# Fitting a minibinder to a putative pre-16S rRNA nuclease

The starting design is a helical, 66-residue minibinder that rests two helices and a loop against its target, a bacterial putative pre-16S rRNA nuclease.

Target: MTVDFARRRGRVLGVDLGLQRTGLALSDELGLTTRGLDNLVPRSRAEDVAFLVALCREHGVVDVAVGLPLMPRSGDDSPMARRARGFAAALDDALKAAGLDVFVHLVDERGTSKEAAQRLVASDTKKRRRKELIDSEAARLLTEDVLARRR

Starting design: SLEELFDLFKDDGDDEAFNILVELAEEAGIDFDYDTNLADETEFFKKNFPKLRKAYKKYIKKLKKQ

Co-folded model of the target and the binder:
Amino acid sequence: MTVDFARRRGRVLGVDLGLQRTGLALSDELGLTTRGLDNLVPRSRAEDVAFLVALCREHGVVDVAVGLPLMPRSGDDSPMARRARGFAAALDDALKAAGLDVFVHLVDERGTSKEAAQRLVASDTKKRRRKELIDSEAARLLTEDVLARRR
Amino acid sequence: SLEELFDLFKDDGDDEAFNILVELAEEAGIDFDYDTNLADETEFFKKNFPKLRKAYKKYIKKLKKQ
């Protein structure tokens, strides 16, 4: 069967927005593997968006998964979710202004990405390094969610 | 306490602490700018601490009634 959307050529970039660190992950061009990238230390939204646009151009990214941390029970926007929506909108505008054909997806994070990432990071990792790895792993799981949508 | 909540936000980057602090600011009638960074947000909460403390007392009373 044809899988038009799932056969997009290009990488998926996962973005897990955080106050101290933004977790990043990148797929291969075929969407078969994912790997964590060095975390982004947040600056202004405009600066972070510009960095991600450059990253998308450099790596041939065609989809971006931005985590959406909705309120666990209600599904209402939390303040962090409002930040994520504003970020995704700014990123979408900047990608279009740069002439890049990139889809920005908001991915519901309720209890899955961060919790799963914590289980995957070894408990004997130093506290600071553990937090860095959890953020990268959370971004990787967001990337995999978008890739799964292709299948 | 409010101080502990703020320390979780500032030192650990705790998302839930951030969410609560922003909600306290909104309860106090203070506009929050989402298009900023951690340093500016830290100063914003420090600047408004007296108002946040009043909102925090209401927040704690609500939790006790639940």

Binder helix 1 meets target L19 and Q20. Helix 2 gathers F18, N19 and V22 around target P79 and M80, and the following loop faces target R45, R82 and R83. However plausible, all structures and binding effects here are computed, not measured.

Each design makes substitutions in the template, the best binder so far. Residues belong to the binder unless marked as the target's.

## Around target P79 and R82, and out to the rim

Q: E26 forms a salt bridge with target R82, while Y34 lies against target P79, R82 and R83 and hydrogen-bonds to R82. Is E26→K/Y34→Q predicted to improve, impair or maintain binding?

A: It is predicted to impair binding, and no reliable pose emerges. Lysine may repel the arginine and glutamine lacks the ring's broad surface, so either could be responsible.

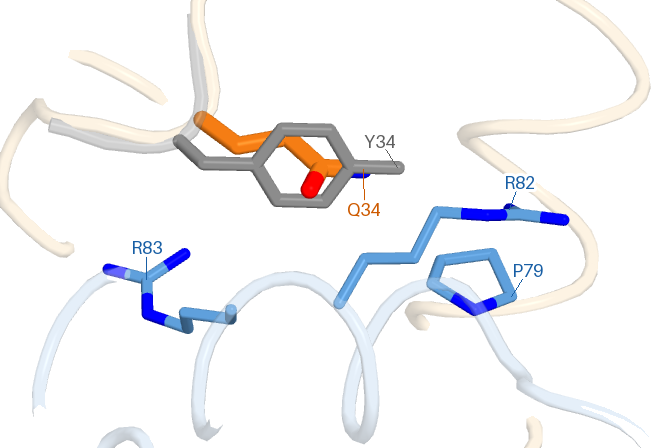
Y34→Q beside target P79, R82 and R83, with the old side chain gray, the new one orange and target residues blue. In every panel, a dashed line is a polar contact in that particular model; a bond that most other predictions lack is treated as absent in the text.

Q: Y34→D alone replaces the ring lying on target P79, R82 and R83. Keep or toss, binding-wise?

A: Toss; predicted binding worsens, and the binder's placement is uncertain. A negative charge near arginines apparently cannot replace aromatic packing.

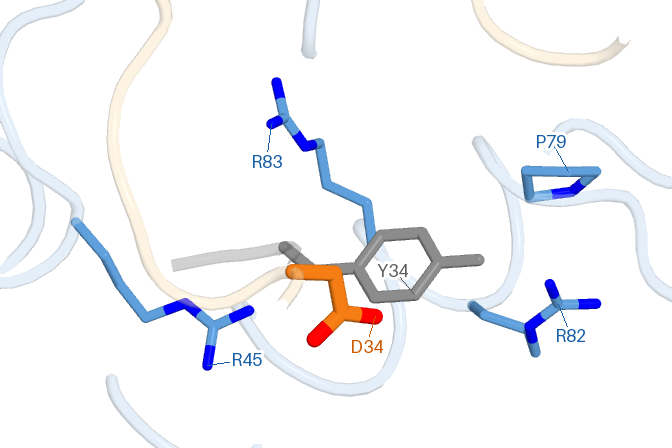
Y34→D with target R45, P79, R82 and R83.

Q: F18 contacts target L19, P79, M80 and R83, E23 grazes target P79, and D35 forms a salt bridge with target R45. How does F18→Y/E23→I/D35→Q affect recognition of the target?

A: Predicted recognition looks essentially the same, so the template stays. Y18 trades packing for a hydrogen bond at target R83, I23 rests on target P79, and Q35 touches target R45 without the salt bridge. Gains and losses may cancel.

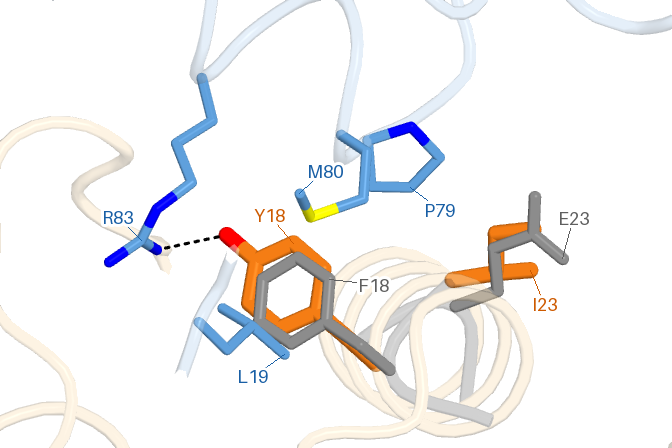
F18→Y/E23→I with target L19, P79, M80 and R83.

Q: D12 only brushes target Q20 and K131. Estimate the effect of D12→N on binding.

A: It is expected to maintain binding and is not adopted. N12 still skims target Q20, suggesting that this peripheral charge matters little.

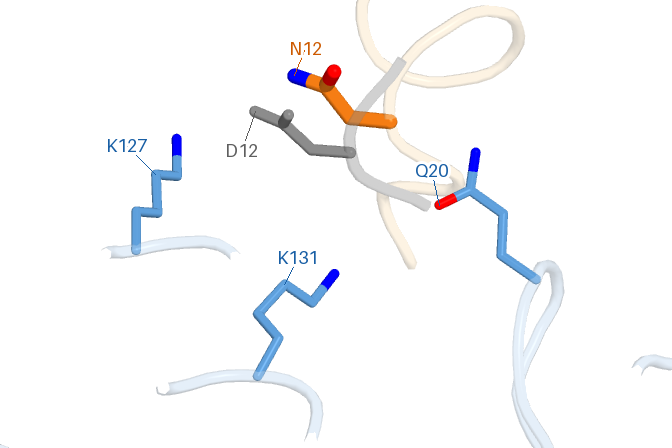
D12→N near target Q20, K127 and K131.

Q: N19 nestles against target P79 and M80 and hydrogen-bonds to the latter's backbone. E23 and Y34 also reach target P79. Keep or toss N19→S/E23→V/Y34→F?

A: Toss; modelled binding worsens, with no dependable pose. Serine may be too short for the backbone bond, though its effect is not isolated.

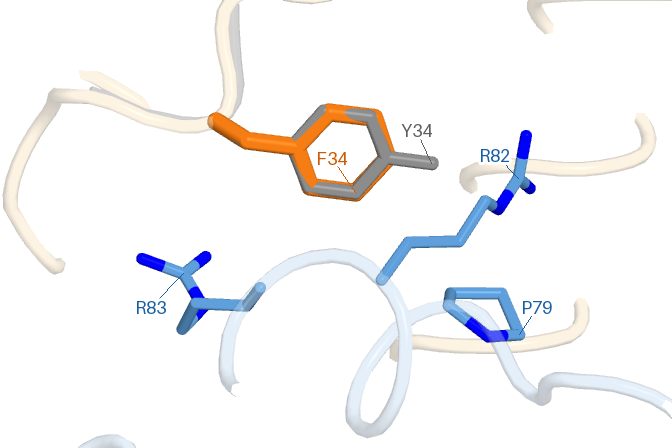
Y34→F beside target P79, R82 and R83.

Q: G13 lightly touches target L19 and Q20, D15 leans on target M80, and E26 pairs with target R82. What does G13→K/D15→N/E26→R do to recognition?

A: Recognition is predicted to suffer, and the contacts are unresolved. Every substitution makes the binder more positive, which probably suits this arginine-rich surface poorly.

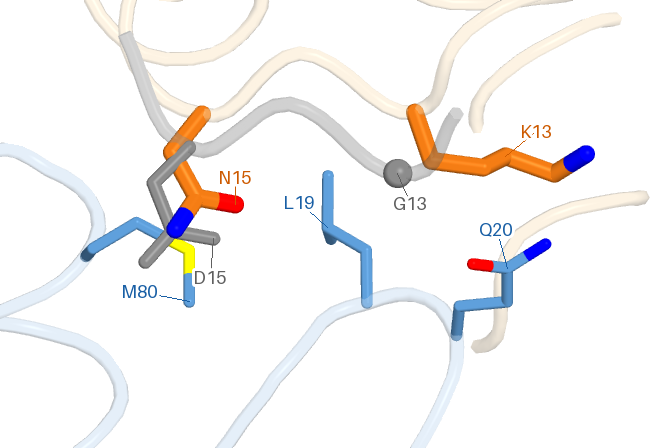
G13→K/D15→N near target L19, Q20 and M80.

## The nonpolar patch at target L19 and M80, and its neighbours

Q: D15 contacts target M80, Y34 hydrogen-bonds to target R82, and L38 rests on target L19. Is D15→E/Y34→F/L38→F expected to improve, impair or maintain binding?

A: It is predicted to improve binding, and this design becomes the template. E15 reaches target L19 as well as M80, and F38 covers target L19 and Q20. F34 retains its packing without the hydrogen bond, while F18 loses touch with target R83. Fuller coverage of target L19 may explain the gain, but no single substitution can claim it.

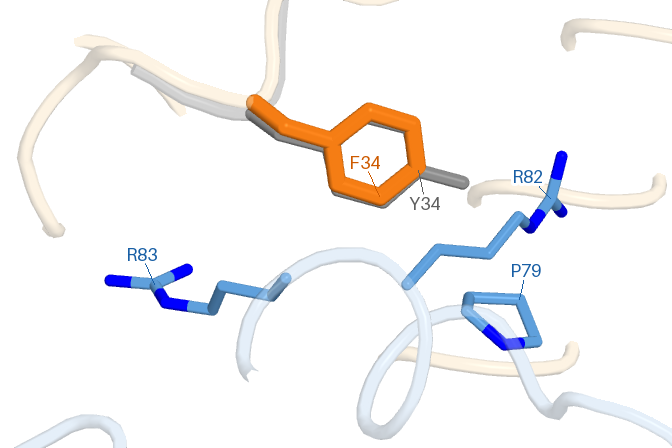
Y34→F with target P79, R82 and R83.

Q: E26 pairs with target R82, and N37 lies against target R43. E26→A/N37→L: keep or toss?

A: Toss; binding is expected to worsen, and no trustworthy pose is found. Losing the salt bridge is a plausible cause, as is putting nonpolar leucine beside an arginine.

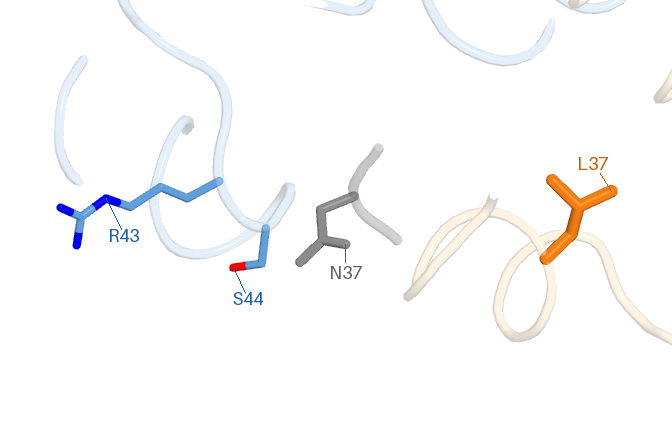
N37→L, laid onto the template's pose, near target R43 and S44.

Q: F9 sits on target L19, G13 skirts target L19 and Q20, and N19 bonds to the backbone of target M80. Can you explain the effect of F9→H/G13→K/N19→D on recognition?

A: Predicted recognition suffers greatly, leaving the pose uncertain. Aspartate's side chain cannot donate a hydrogen bond as asparagine's does, histidine is more polar than phenylalanine, and lysine restricts a backbone more than glycine. Any of these might contribute.

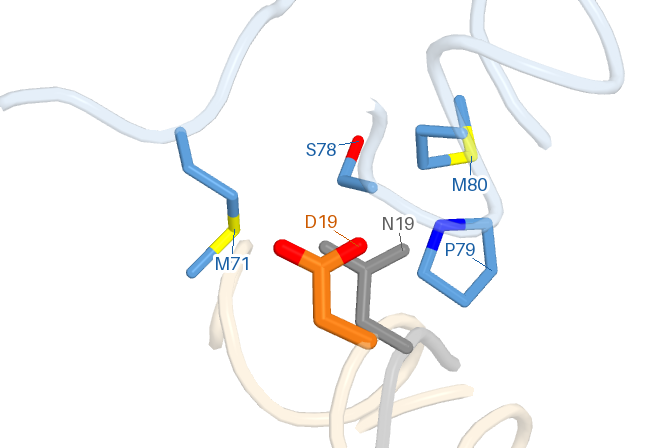
N19→D, overlaid on the template's pose, near target S78, P79 and M80.

Q: F18 covers target L19, P79 and M80, F34 covers target P79, R82 and R83, and E41 forms a salt bridge with target R83. Estimate how F18→V/F34→P/E41→Q affects binding.

A: It is expected to impair binding severely, and the binder cannot be placed reliably. Removing both rings around target P79 probably strips away central packing, although the lost charge cannot be judged separately.

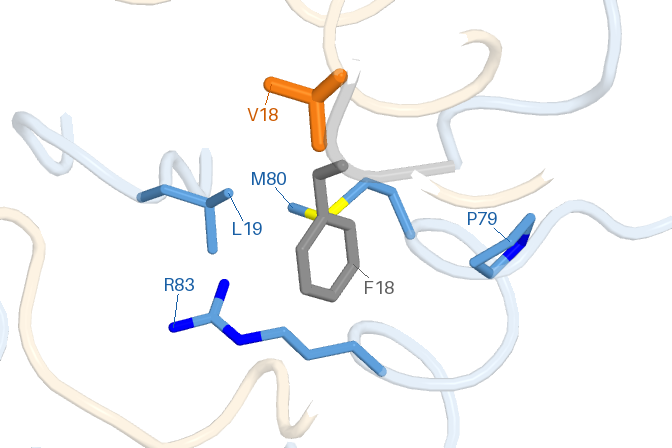
F18→V with target L19, P79, M80 and R83.

Q: F18 and N19 both press on target P79 and M80. Keep or toss F18→D/N19→Y?

A: Toss; computed binding worsens sharply, without a credible pose. Aspartate would bring charge to a nonpolar patch, and tyrosine may be too bulky to reproduce asparagine's hydrogen bond.

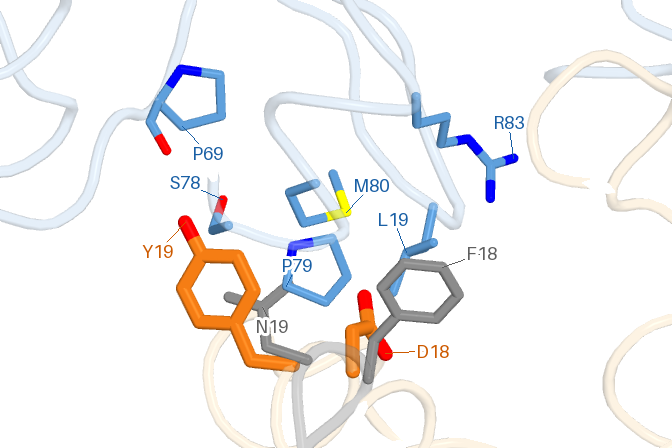
F18→D/N19→Y, laid onto the template's pose, near target L19, P79, M80 and R83.

Q: F18 and F34 both contact target P79, and N37 contacts target R43. How does recognition respond to F18→Y/F34→Y/N37→S?

A: It looks essentially the same in the prediction, and the template stands. Both rings keep their packing, with Y18 hydrogen-bonding to target R83 and Y34 to target R82. S37 only grazes target R43, S44 and R83. The rings seem to matter more than their hydroxyls.

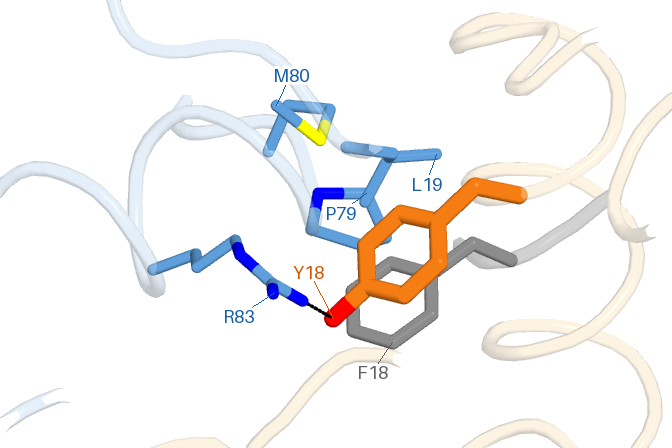
F18→Y beside target L19, P79, M80 and R83.

## The binder loop and the face of helix 2

Q: L8 has no lasting contact with the target, while E41 pairs with target R83. Is L8→D/E41→M expected to improve, impair or maintain binding?

A: It is predicted to improve binding greatly, and both substitutions enter the template. D8 makes no steady contact, M41 merely brushes target L19 and R83, and E15 loses its packing against target L19. These contacts do not explain the gain, though the salt bridge appears dispensable.

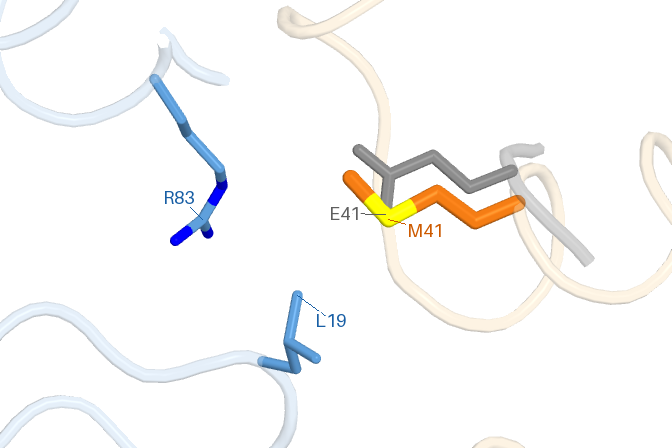
E41→M near target L19 and R83.

Q: E23 now rests on target P79, whereas E27 and K64 have no steady target partners. E23→I/E27→S/K64→A: keep or toss?

A: Either; predicted binding is about the same, so the template is retained. I23 also rests on target P79, and S27 and A64 stay unengaged. That proline contact apparently needs no negative charge.

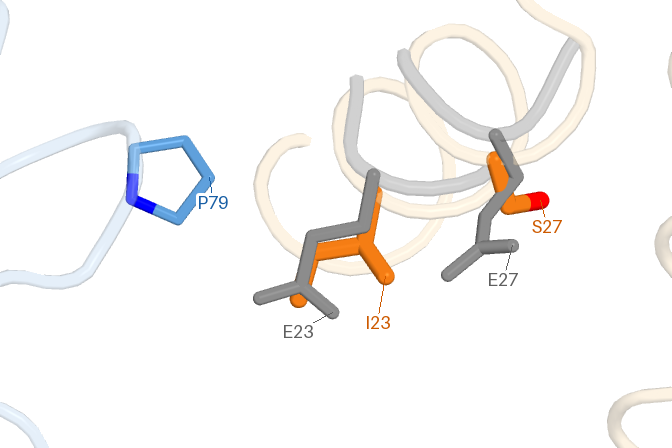
E23→I/E27→S with target P79.

Q: E23 touches target P79, and F38 lies over target L19 and Q20. What happens to recognition with E23→R/F38→E?

A: Modelled recognition suffers badly. R23 still touches target P79. E38 contacts and hydrogen-bonds to target Q20 but leaves target L19, and the backbone of K10 also bonds to target Q20. The new bonds seemingly cannot offset the lost ring, the added arginine, or both.

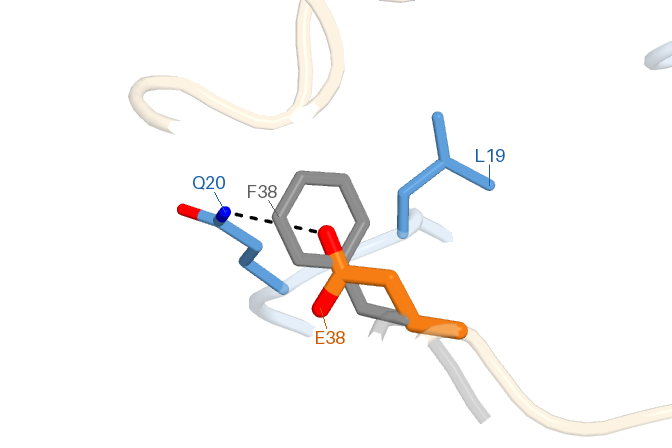
F38→E beside target L19 and Q20.

Q: N19 fits against target P79 and M80, bonding to the methionine's backbone. Estimate the effect of N19→G alone.

A: It is predicted to impair binding severely. G19 scarcely reaches target P79, the hydrogen bond disappears, and E23 also loses its hold on that proline. New backbone bonds from F34 and T36 to target R83, and packing of M41 against target L19, do not compensate. Asparagine probably anchors helix 2, and glycine may also loosen the helix itself.

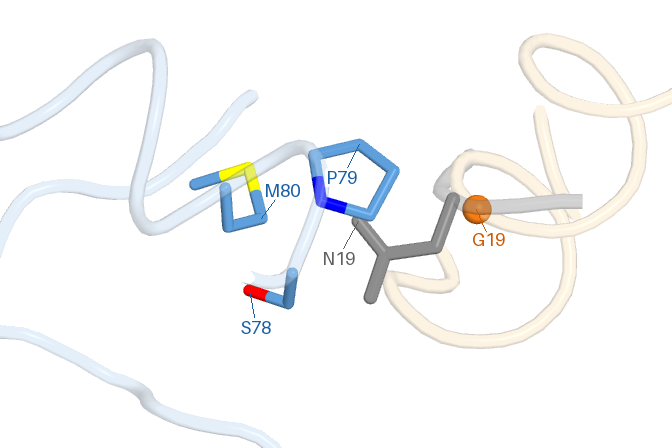
N19→G beside target S78, P79 and M80.

Q: M41 makes only glancing contact with target L19 and R83. Keep or toss M41→P?

A: Keep; predicted binding improves, and this becomes the template. P41 has no steady target contact, but F38 moves from target L19 and Q20 to target S44 and R45, and the backbone of K10 bonds to target Q20. Proline's rigidity may favor a loop shape that seats F38 better.

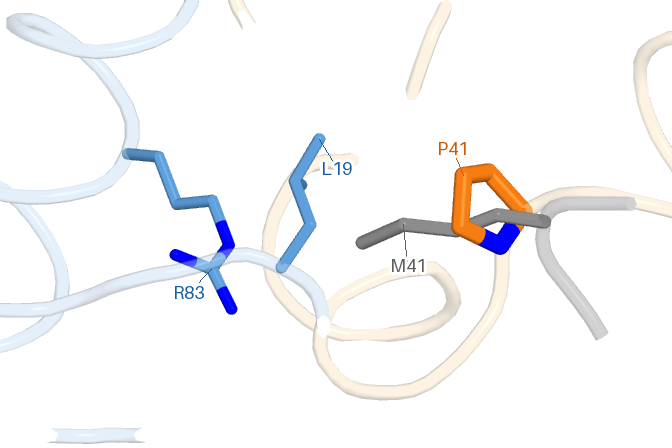
M41→P near target L19 and R83.

Q: F38 now sits among target S44, R45, D48, R83 and F87, with its backbone hydrogen-bonded to target R83. How does F38→L, restoring the starting residue, affect recognition?

A: Recognition is predicted to suffer greatly, and no convincing pose remains. Leucine probably cannot fill this site or lie against arginines and another aromatic as a flat ring can.

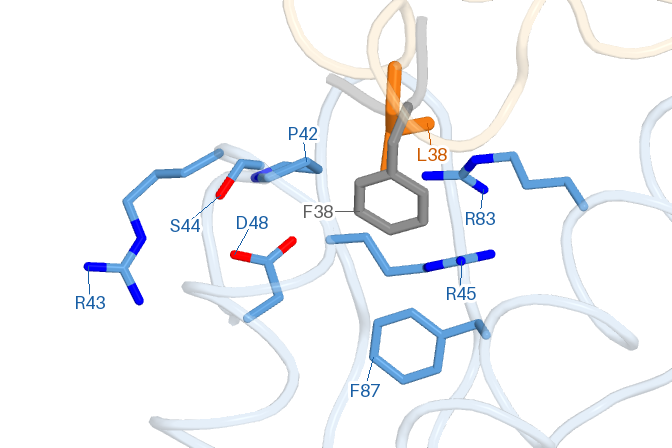
F38→L among target S44, R45, D48, R83 and F87.

Q: E23 contacts target P79, E26 pairs with target R82, and F38 occupies the site beside target F87. Is E23→P/E26→D/F38→Y predicted to improve, impair or maintain binding?

A: It is expected to impair binding severely. P23 still contacts target P79, but the shorter D26 loses the salt bridge. Y38 keeps the ring's contacts, adding target P42 and a hydrogen bond to target D48. Proline may distort helix 2, and the lost bridge or a buried hydroxyl could also cost, so tyrosine cannot be judged alone.

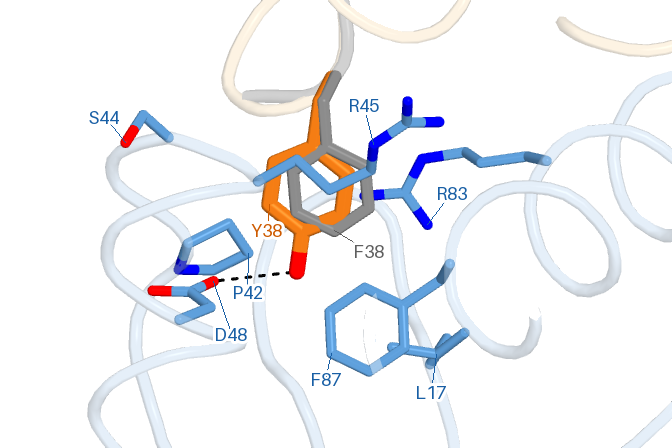
F38→Y among target P42, S44, R45, D48, R83 and F87.

## The whole interface

The best design carries L8→D/D15→E/Y34→F/L38→F/E41→P. It is predicted to bind far better than the start, and its interface is modelled with confidence.

Final design: SLEELFDDFKDDGDEEAFNILVELAEEAGIDFDFDTNFADPTEFFKKNFPKLRKAYKKYIKKLKKQ

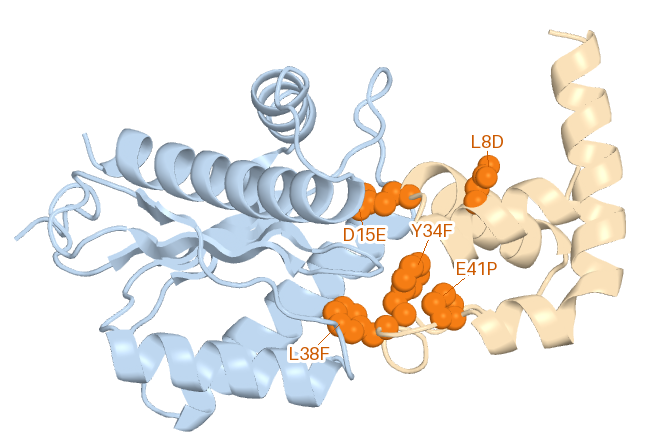
The final complex, with the target pale blue, the binder pale orange and side chains that differ from the start as orange spheres.

The predictions favor aromatic rings at binder positions 18 and 34, flanking target P79, where phenylalanine and tyrosine both appear acceptable. They also favor asparagine at 19, bonded to the backbone of target M80, and phenylalanine at 38, among target R45, R83 and F87. Single substitutions support the roles of positions 19, 34 and 38, while the case for 18 rests on combined changes. Proline at 41 is preferred to methionine, probably because it shapes the loop.

Around this core, F9 and E15 cover target L19, and the backbones of K10 and D11 bond to target Q20. Glutamate at 26 looks worth keeping opposite target R82, although it never changes alone. The salt bridges from positions 35 and 41 seem less important, and positions 12, 27 and 64 tolerate the substitutions tried, as 23 tolerates isoleucine.

The predictions disfavor replacing the central rings with smaller or charged side chains, and removing N19. More tentatively, they argue against proline within helix 2 and extra positive charge facing this target's arginines.